Editing a two-helix face against a bacterial PIN domain

The target is a PIN domain protein from bacteria, or one domain of it; PIN domains are best known as nucleases that cut RNA. The binder is a 73-residue minibinder.

Target sequence: MTNQGRNLKYLLDTNICIYIINENPTSVLKNLNSYENDEIYISTPTISELYYGVLNSKRKEENLMKLDKFLNAFKGNILEFDLKVAKKYANIRLFINQNNKRNIGDKDMDIAAVCLANYATLVTNNEKDFNFLPNLEIENWAR
Starting design: MTKEEILEKLYNKLRIWEYAVEFAKEGLRKAQARYAREGTEEIAQEIELLKQLVVDFKGQVARLKQQIAEAKQ

Structure prediction before any mutation:
Amino acid sequence: MTNQGRNLKYLLDTNICIYIINENPTSVLKNLNSYENDEIYISTPTISELYYGVLNSKRKEENLMKLDKFLNAFKGNILEFDLKVAKKYANIRLFINQNNKRNIGDKDMDIAAVCLANYATLVTNNEKDFNFLPNLEIENWAR
Amino acid sequence: MTKEEILEKLYNKLRIWEYAVEFAKEGLRKAQARYAREGTEEIAQEIELLKQLVVDFKGQVARLKQQIAEAKQ
Repeated sequence: MTNQGRNLKYLLDTNICIYIINENPTSVLKNLNSYENDEIYISTPTISELYYGVLNSKRKEENLMKLDKFLNAFKGNILEFDLKVAKKYANIRLFINQNNKRNIGDKDMDIAAVCLANYATLVTNNEKDFNFLPNLEIENWAR
Repeated sequence: MTKEEILEKLYNKLRIWEYAVEFAKEGLRKAQARYAREGTEEIAQEIELLKQLVVDFKGQVARLKQQIAEAKQ
């Protein structure tokens, strides 16, 4: 079923979030302008990775302040790794095992499962990590 | 959707677009600093795009605020 006639949902992957927080990229800004009527989300697997990056950084206090600002903006638009996502994750894992794609990382499977369970388009700067997964819609806002 | 649900979605959007305004302003400031150092035509073109994006994003914030005001009536 297509999304015709609906506002679309977009989920930012971890690398796009890092890019936004630290680089203020013009390409992402330009793309964002086209989606004013759509819903933009982040996910709890990404949030855990963002906090890890802050804890593992040299400028923890500065980086925490940037992260907190970003998270406050998205606080009403967080998709959780919940039961329906867990079921999708199992399906992705089975597909990976049956098709010898074992090099995909666990965090990428988490994010893909959130997208599939919520009918969201994944926003990433690395389409090749995901484009073999069936039914996953992908866009690159970094170009 | 109930009135309360409509307002919640509008406020959620407003927070993201207010962040986008600040994000665009910071991008513009960084591009202006790069232009001062490097002075290329590509950076000058990027600055003009960023100025327009700041204007566009402020317009979106204003439209969301109006929609919120209308939803409260």

The binder meets the target with two of its helices. Helix 1 runs along much of the site. Near its start, K9 forms a salt bridge with the target's E39, and N12, R15 and I16 sit around the target's 73–77 stretch. Y19 rests on the target's K69, F70 and A73, W17 covers L32 and E36, and F23 reaches I20, N24, P25 and L29. Helix 2 lies over another part of the target: E46, L49 and L50 meet T26, L53 and F57 cover the greasy patch around L29, D56 holds N33, and Q60 and R63 reach E36. So the site mixes oily ground (L29, L32, F70, F74) with charged and polar spots (E23, E36, E39, K69, K75).

Edits are tried in turn, each on the best design so far, called the current lead. Every structure here is computed, and every verdict on binding is a prediction drawn from a modeled interface, not a measurement.

1. The first design makes one swap in helix 1, Y19R. It is predicted to diminish binding by a wide margin, so the starting design stays the current lead. Y19 lays its ring across the target's K69, F70 and A73. R19 still touches K69 and A73 but loses F70, and nearby F23 lets go of N24 and P25. The likely reason is that arginine has no aromatic ring to offer F70.

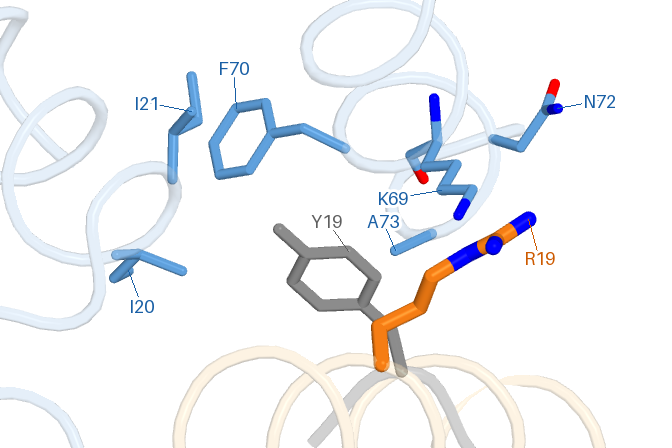
Y19R beside the target's K69, F70 and A73, with the old side chain in gray, the new one in orange and the target's residues in blue. Only one of the repeated predictions is pictured each time, with dashes for its possible hydrogen bonds; the text counts only contacts that most of the models share.

2. This design combines K13W + A20M + E46G. The trio is predicted to diminish binding, and the lead is unchanged. W13 makes new contacts with the target's D38, E39 and I40, where K13 made only faint ones, and M20 reaches L32 and F74. On helix 2, though, G46 gives up E46's hydrogen bond to T26, and W17 loses E36. Glycine has no side chain to replace the lost bond, which may be part of the cost, but the three swaps can't be separated.

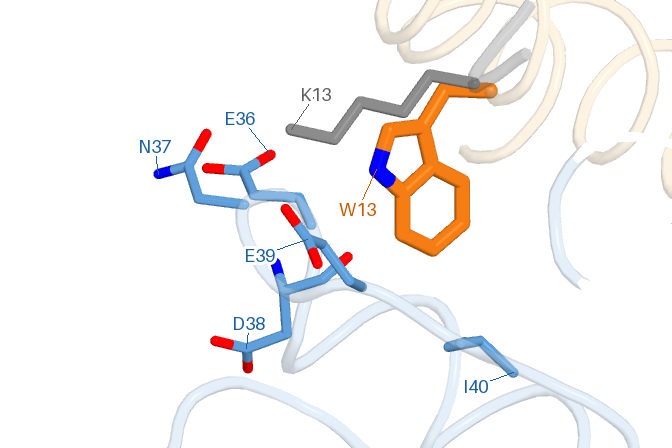
K13W near the target's D38, E39 and I40.

3. Next comes Y19E + K30R + R63K. Binding is again predicted to diminish, and the lead holds. E19 keeps K69 and A73 but, like arginine before it, loses the target's F70. R30 trades K30's hydrogen bond to N24 for bonds to the backbone of N22 and E23, while K63 no longer makes R63's salt bridge with E36. Here too the missing aromatic ring at position 19 is a plausible part of the loss, though the other two swaps may share it.

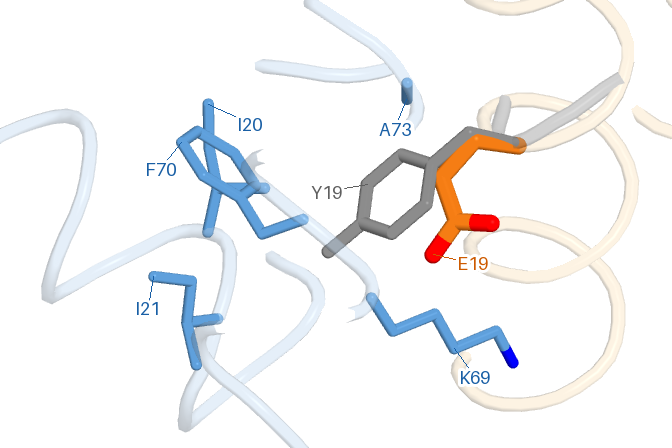
Y19E beside the target's K69, F70 and A73.

4. This design carries I16S + K30T + L49H. It is predicted to diminish binding greatly, and the lead stays put. In the lead, I16 sits against the target's F74 and N77, K30 bonds to N24, and L49 rests on T26. The model gives no trustworthy placement for the new version, so its contacts can't be compared. One inference is that small, polar serine makes a poor partner for F74.

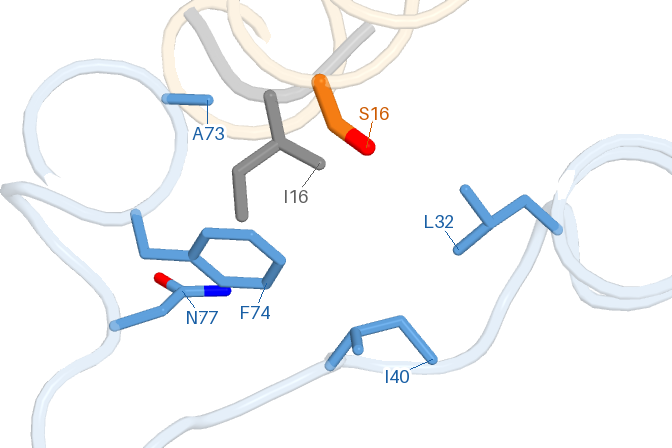
I16S near the target's F74 and N77.

5. Now K9V + E46Q + F57Y are swapped together. The set is predicted to diminish binding, and the lead remains. V9 has no charge, so the salt bridge to the target's E39 disappears. Q46 keeps only a trace of contact with T26. Y57 gains a hydrogen bond to the backbone of L29 but loses L32. The lost charge pairing at E39 is a reasonable suspect, not a proven one.

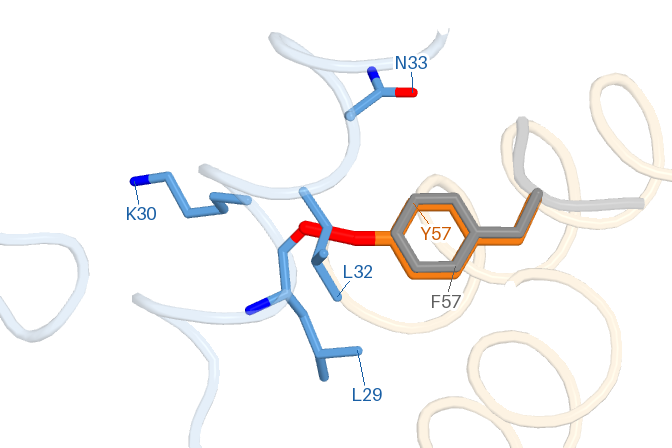
F57Y beside the target's L29, L32 and N33.

6. A single swap follows on helix 1, A24Q. It is predicted to diminish binding, and the lead is kept. A24 is a small residue tucked against the target's L29. The longer, polar Q24 makes only slight contact there, and neighboring W17, F23 and E26 lose contacts with E36 and N24. Glutamine's polar end probably gains little beside a leucine.

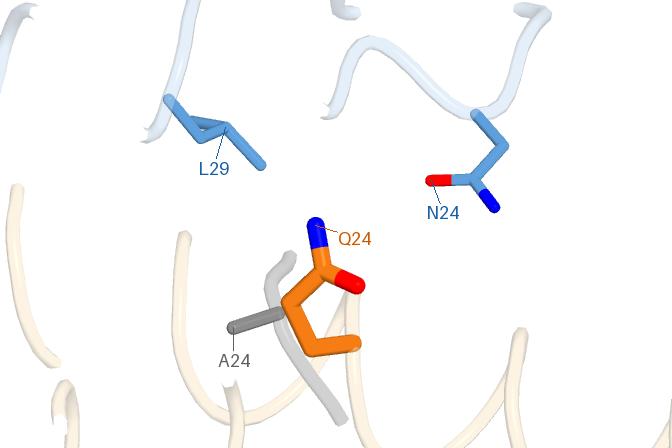
A24Q near the target's N24 and L29.

7. This design tests A20E alone. It is predicted to diminish binding strongly, so the lead does not change. A20 lies close to the target's L29 and L32 while making only light contact. E20 does settle against L32, and N12 picks up a hydrogen bond to N77, but I16 loses N77, W17 loses E36 and A24 loses L29. A likely reason is that a negative charge is costly beside leucines.

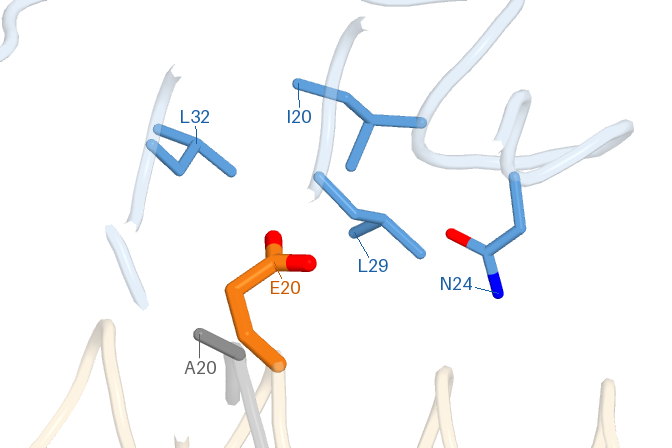
A20E near the target's L29 and L32.

8. Here the swaps are A24E + L49F + L53R. Together they are predicted to diminish binding, and the lead stands. The whole binder shifts on the target. E24 and R53 both form hydrogen bonds with T26, but R53 gives up L53's contacts with L29, K30 and N33, and F49 finds no steady partner. Trading an oily leucine for a charged arginine may forfeit useful cover over L29, although the shift blurs any single cause.

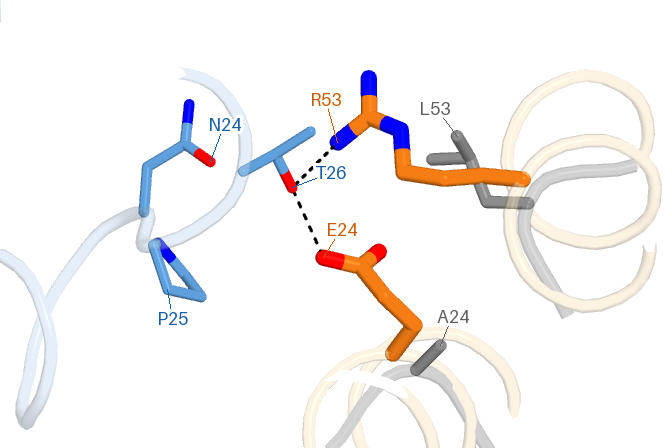
A24E and L53R near the target's N24, P25 and T26, with the old binder laid onto the new pose.

9. One swap is made in this design, R15F. It is predicted to diminish binding by a large amount, and the lead is retained. R15 lies along the target's A73 and K75, with its positive charge close to K75's own. Removing that clash of like charges might sound helpful, yet the prediction goes the other way. The variant has no reliable modeled placement, so the contacts leave the result unexplained.

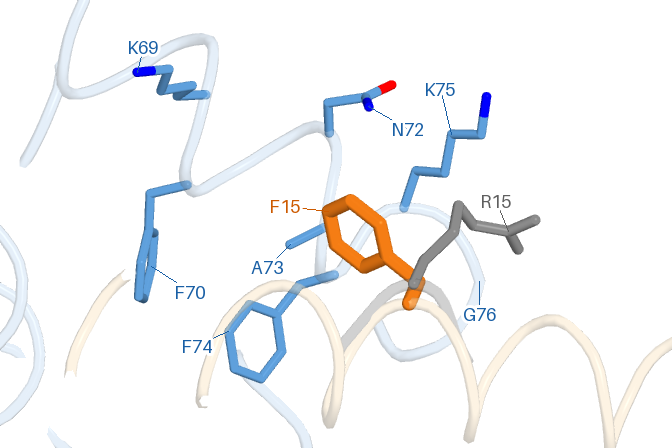
R15F near the target's A73 and K75, laid onto the earlier design's pose.

10. Position 20 returns with A20K. It is predicted to diminish binding heavily, and the lead is still the starting design. K20 bonds to the backbone of the target's L32 and rests against that residue, yet W17 loses L32, I16 loses N77 and D56 loses its hydrogen bond to N33. Since glutamate and lysine both do badly here, the trouble is probably not the sign of the charge but a long, charged side chain in a spot that suits a small one.

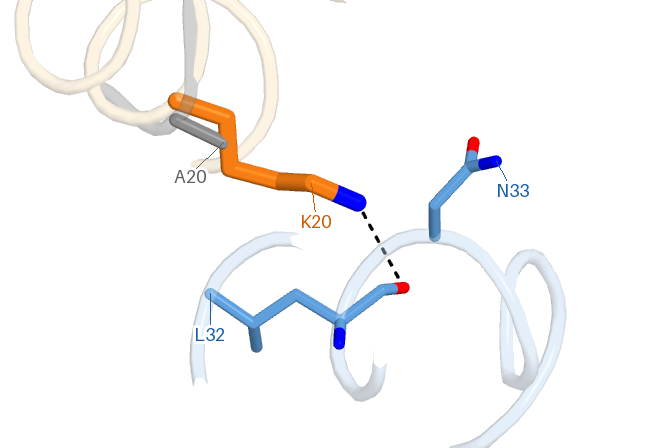
A20K beside the target's L32 and N33.

11. This design joins K30V + L53Y + D56L. It is predicted to diminish binding, leaving the lead as it was. V30 makes no steady contact, so K30's bond to N24 is lost. Y53 keeps the target's L29 and K30 but not N33, and L56 barely meets N33, which D56 had held by a hydrogen bond. Leucine can't make that bond, a likely contributor among the three changes.

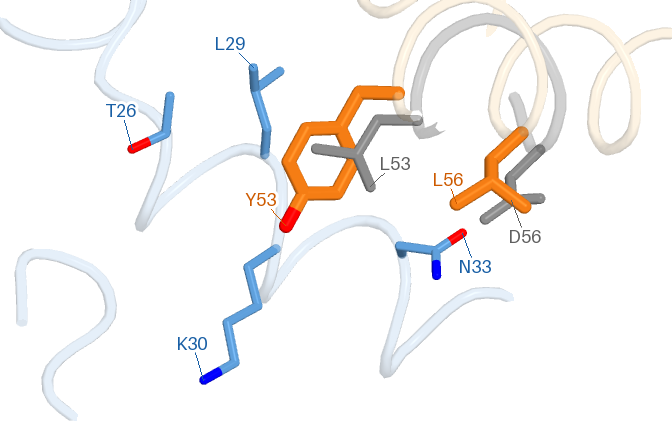
L53Y and D56L near the target's L29, K30 and N33.

12. K9Y + L49F + L50M come next. The combination is predicted to diminish binding severely, and the lead is not replaced. K9 pairs with the target's E39 in the lead, while L49 and L50 both lie on T26. The new complex has no dependable modeled placement, so there are no new contacts to weigh. Uncharged tyrosine can't form K9's salt bridge, which may matter.

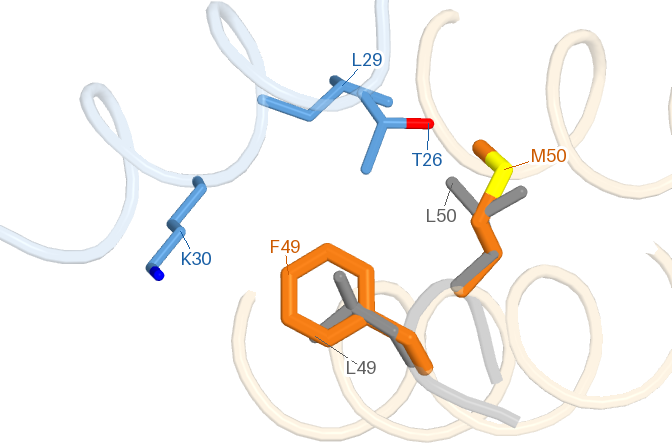
L49F and L50M near the target's T26, L29 and K30.

13. This design changes R15Y + I16V + L50M. Binding is predicted to diminish sharply, and the lead carries on. The contacts look largely preserved: Y15 still covers the target's A73 and K75, V16 still meets F74, and M50 adds L29 to T26. The visible losses are V16's contact with N77 and E46's packing on T26. Valine is shorter than isoleucine, which fits the N77 loss, but so large a predicted drop isn't explained by these contacts.

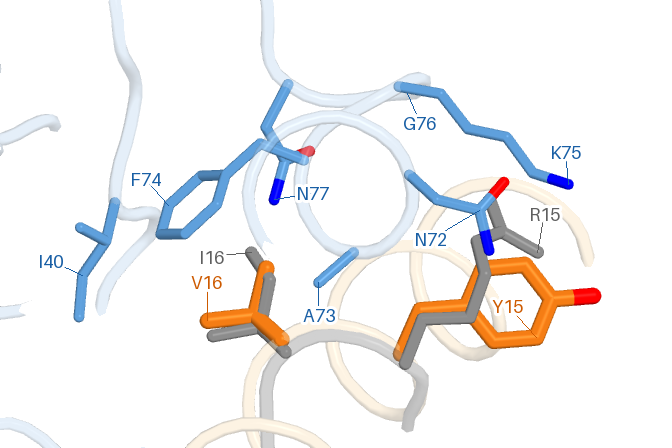
R15Y and I16V near the target's A73, F74, K75 and N77.

14. Now the swaps are A24K + K30N + Q60I. Binding is predicted to stay about the same, so the lead is not replaced. K24 still packs against the target's L29, as A24 did. N30 drops K30's bond to N24, and I60 loses Q60's hydrogen bond to the backbone of E36 but keeps touching E36 and adds N33. Gains and losses seem to balance, though the contacts can't say how each swap counts.

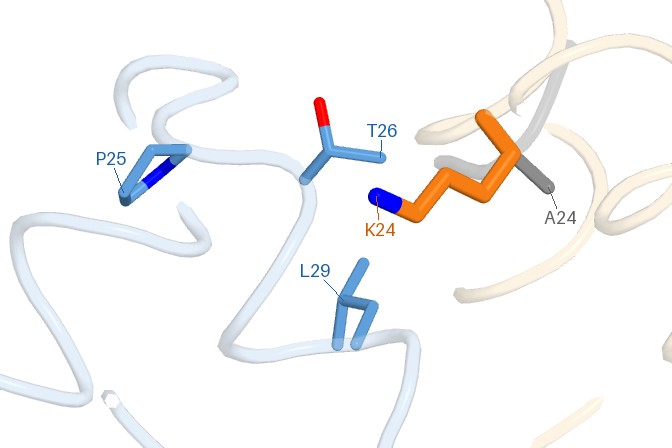
A24K beside the target's T26 and L29.

15. A single swap shrinks a large side chain, F23A. It is predicted to boost binding, and this design becomes the current lead. F23 had touched the target's I20, N24, P25 and L29, with its own backbone bonded to N24. A23 only grazes N24 and L29, A24 loses L29 and F57 loses L32. On contacts alone this should look like a loss, so they don't explain the gain; perhaps the bulky ring fitted less well than its many contacts suggest.

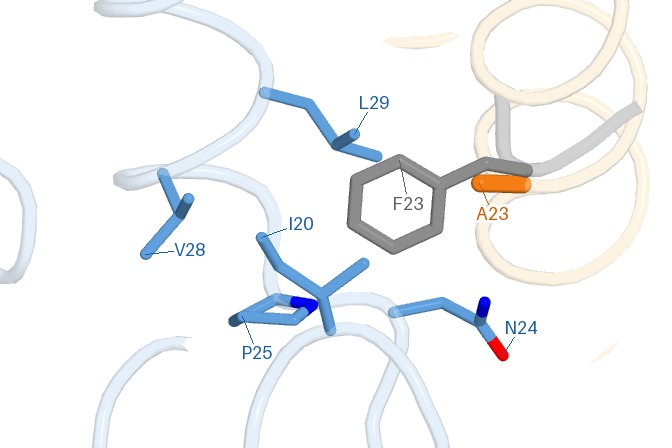
F23A near the target's I20, N24, P25 and L29.

16. Built on that lead, this design combines K13A + W17R + D56N. The trio is predicted to boost binding further, and it takes over as the current lead. R17 keeps the target's L32 and gains hydrogen bonds to the backbone of L32 and Y35, giving up W17's contact with E36. A13 drops only faint contacts, while N56 swaps D56's hydrogen bond for packing on N33. K30 now forms a salt bridge with E23. Arginine's polar, charged end probably suits the exposed backbone better than tryptophan, but the credit belongs to the set.

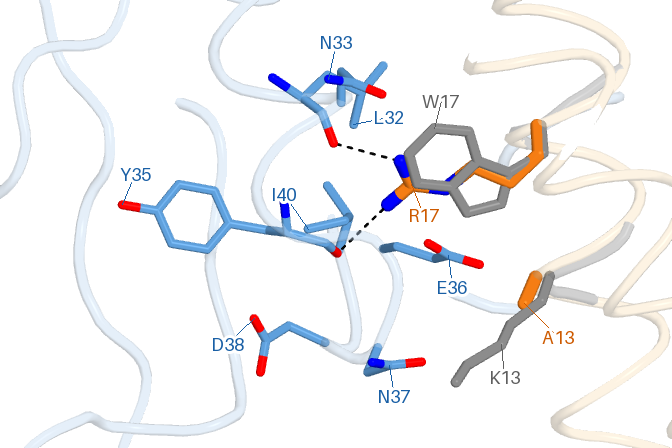
K13A and W17R near the target's L32, Y35 and E36.

17. The new lead is changed by Y19I + E26K + N56L. This is predicted to diminish binding by a wide margin, and the lead is untouched. I19 keeps the target's F70 and A73 and gains F74, but loses K69. K26 removes E26's like charge near E23, yet finds no steady contact of its own, and K30 loses its salt bridge with E23. L56 still packs on N33. Isoleucine is oily but not aromatic, which may be why it falls short of tyrosine.

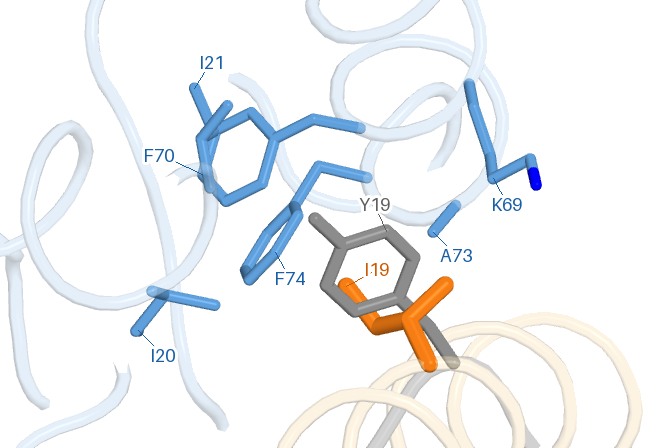
Y19I beside the target's K69, F70, A73 and F74.

18. The last design makes one swap, G27I. It is predicted to diminish binding, so the lead from the K13A + W17R + D56N design stands. G27 barely meets the target's E23. I27 packs on N24, and Y19 gains I20, but A23 loses L29, E26 loses E23, and K30 loses its salt bridge with E23. Isoleucine's added bulk probably disturbs neighbors that were better placed beside a glycine.

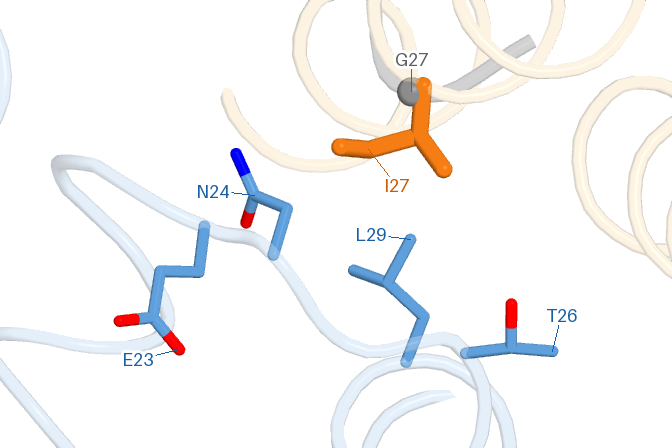
G27I near the target's E23, N24 and L29.

The overall best is therefore the starting design plus F23A, K13A, W17R and D56N, with a large predicted gain over the start.

Final design: MTKEEILEKLYNALRIREYAVEAAKEGLRKAQARYAREGTEEIAQEIELLKQLVVNFKGQVARLKQQIAEAKQ

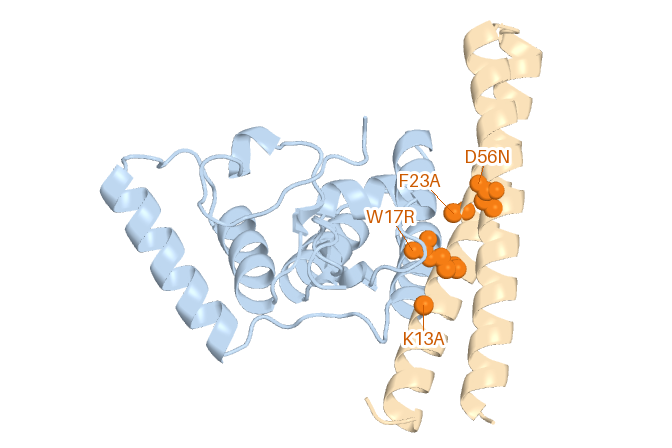
The whole final complex, with the target in pale blue, the binder in pale orange and the side chains that differ from the start as orange spheres.

What does this target want from a binder? The predictions favor an aromatic residue at position 19, against the target's K69, F70 and A73; arginine, glutamate and isoleucine all fall short, the last two alongside other swaps. They favor a small residue at 20, beside L29 and L32, where either charge alone is costly. Position 24 also suits alanine against L29: glutamine alone is worse, while lysine is tolerated in one combination.

At 23, alanine is favored over phenylalanine, a reminder that more contacts need not mean better predicted binding. At 27, glycine is favored over isoleucine. R15 is worth keeping despite its closeness to K75, since phenylalanine alone does much worse and tyrosine fails in company.

Other lessons are less certain because edits came together. K9 opposite E39 looks worth keeping, as does I16 against F74 and N77. Arginine at 17, bonding to the backbone of L32 and Y35, and asparagine at 56, beside N33, both belong to the best design, but neither was tested alone. On helix 2, every design that changes the leucines at 49, 50 or 53 is predicted to be worse, as are those that alter E46 near T26, so oily cover there and a bonding partner for T26 seem sensible. Lysine at 30 can pair with E23, though asparagine passes in one combination.

What to avoid, then, is charge or bulk pressed against L29 and L32 from position 20, the loss of the ring over F70, and any swap judged only by the contacts it adds.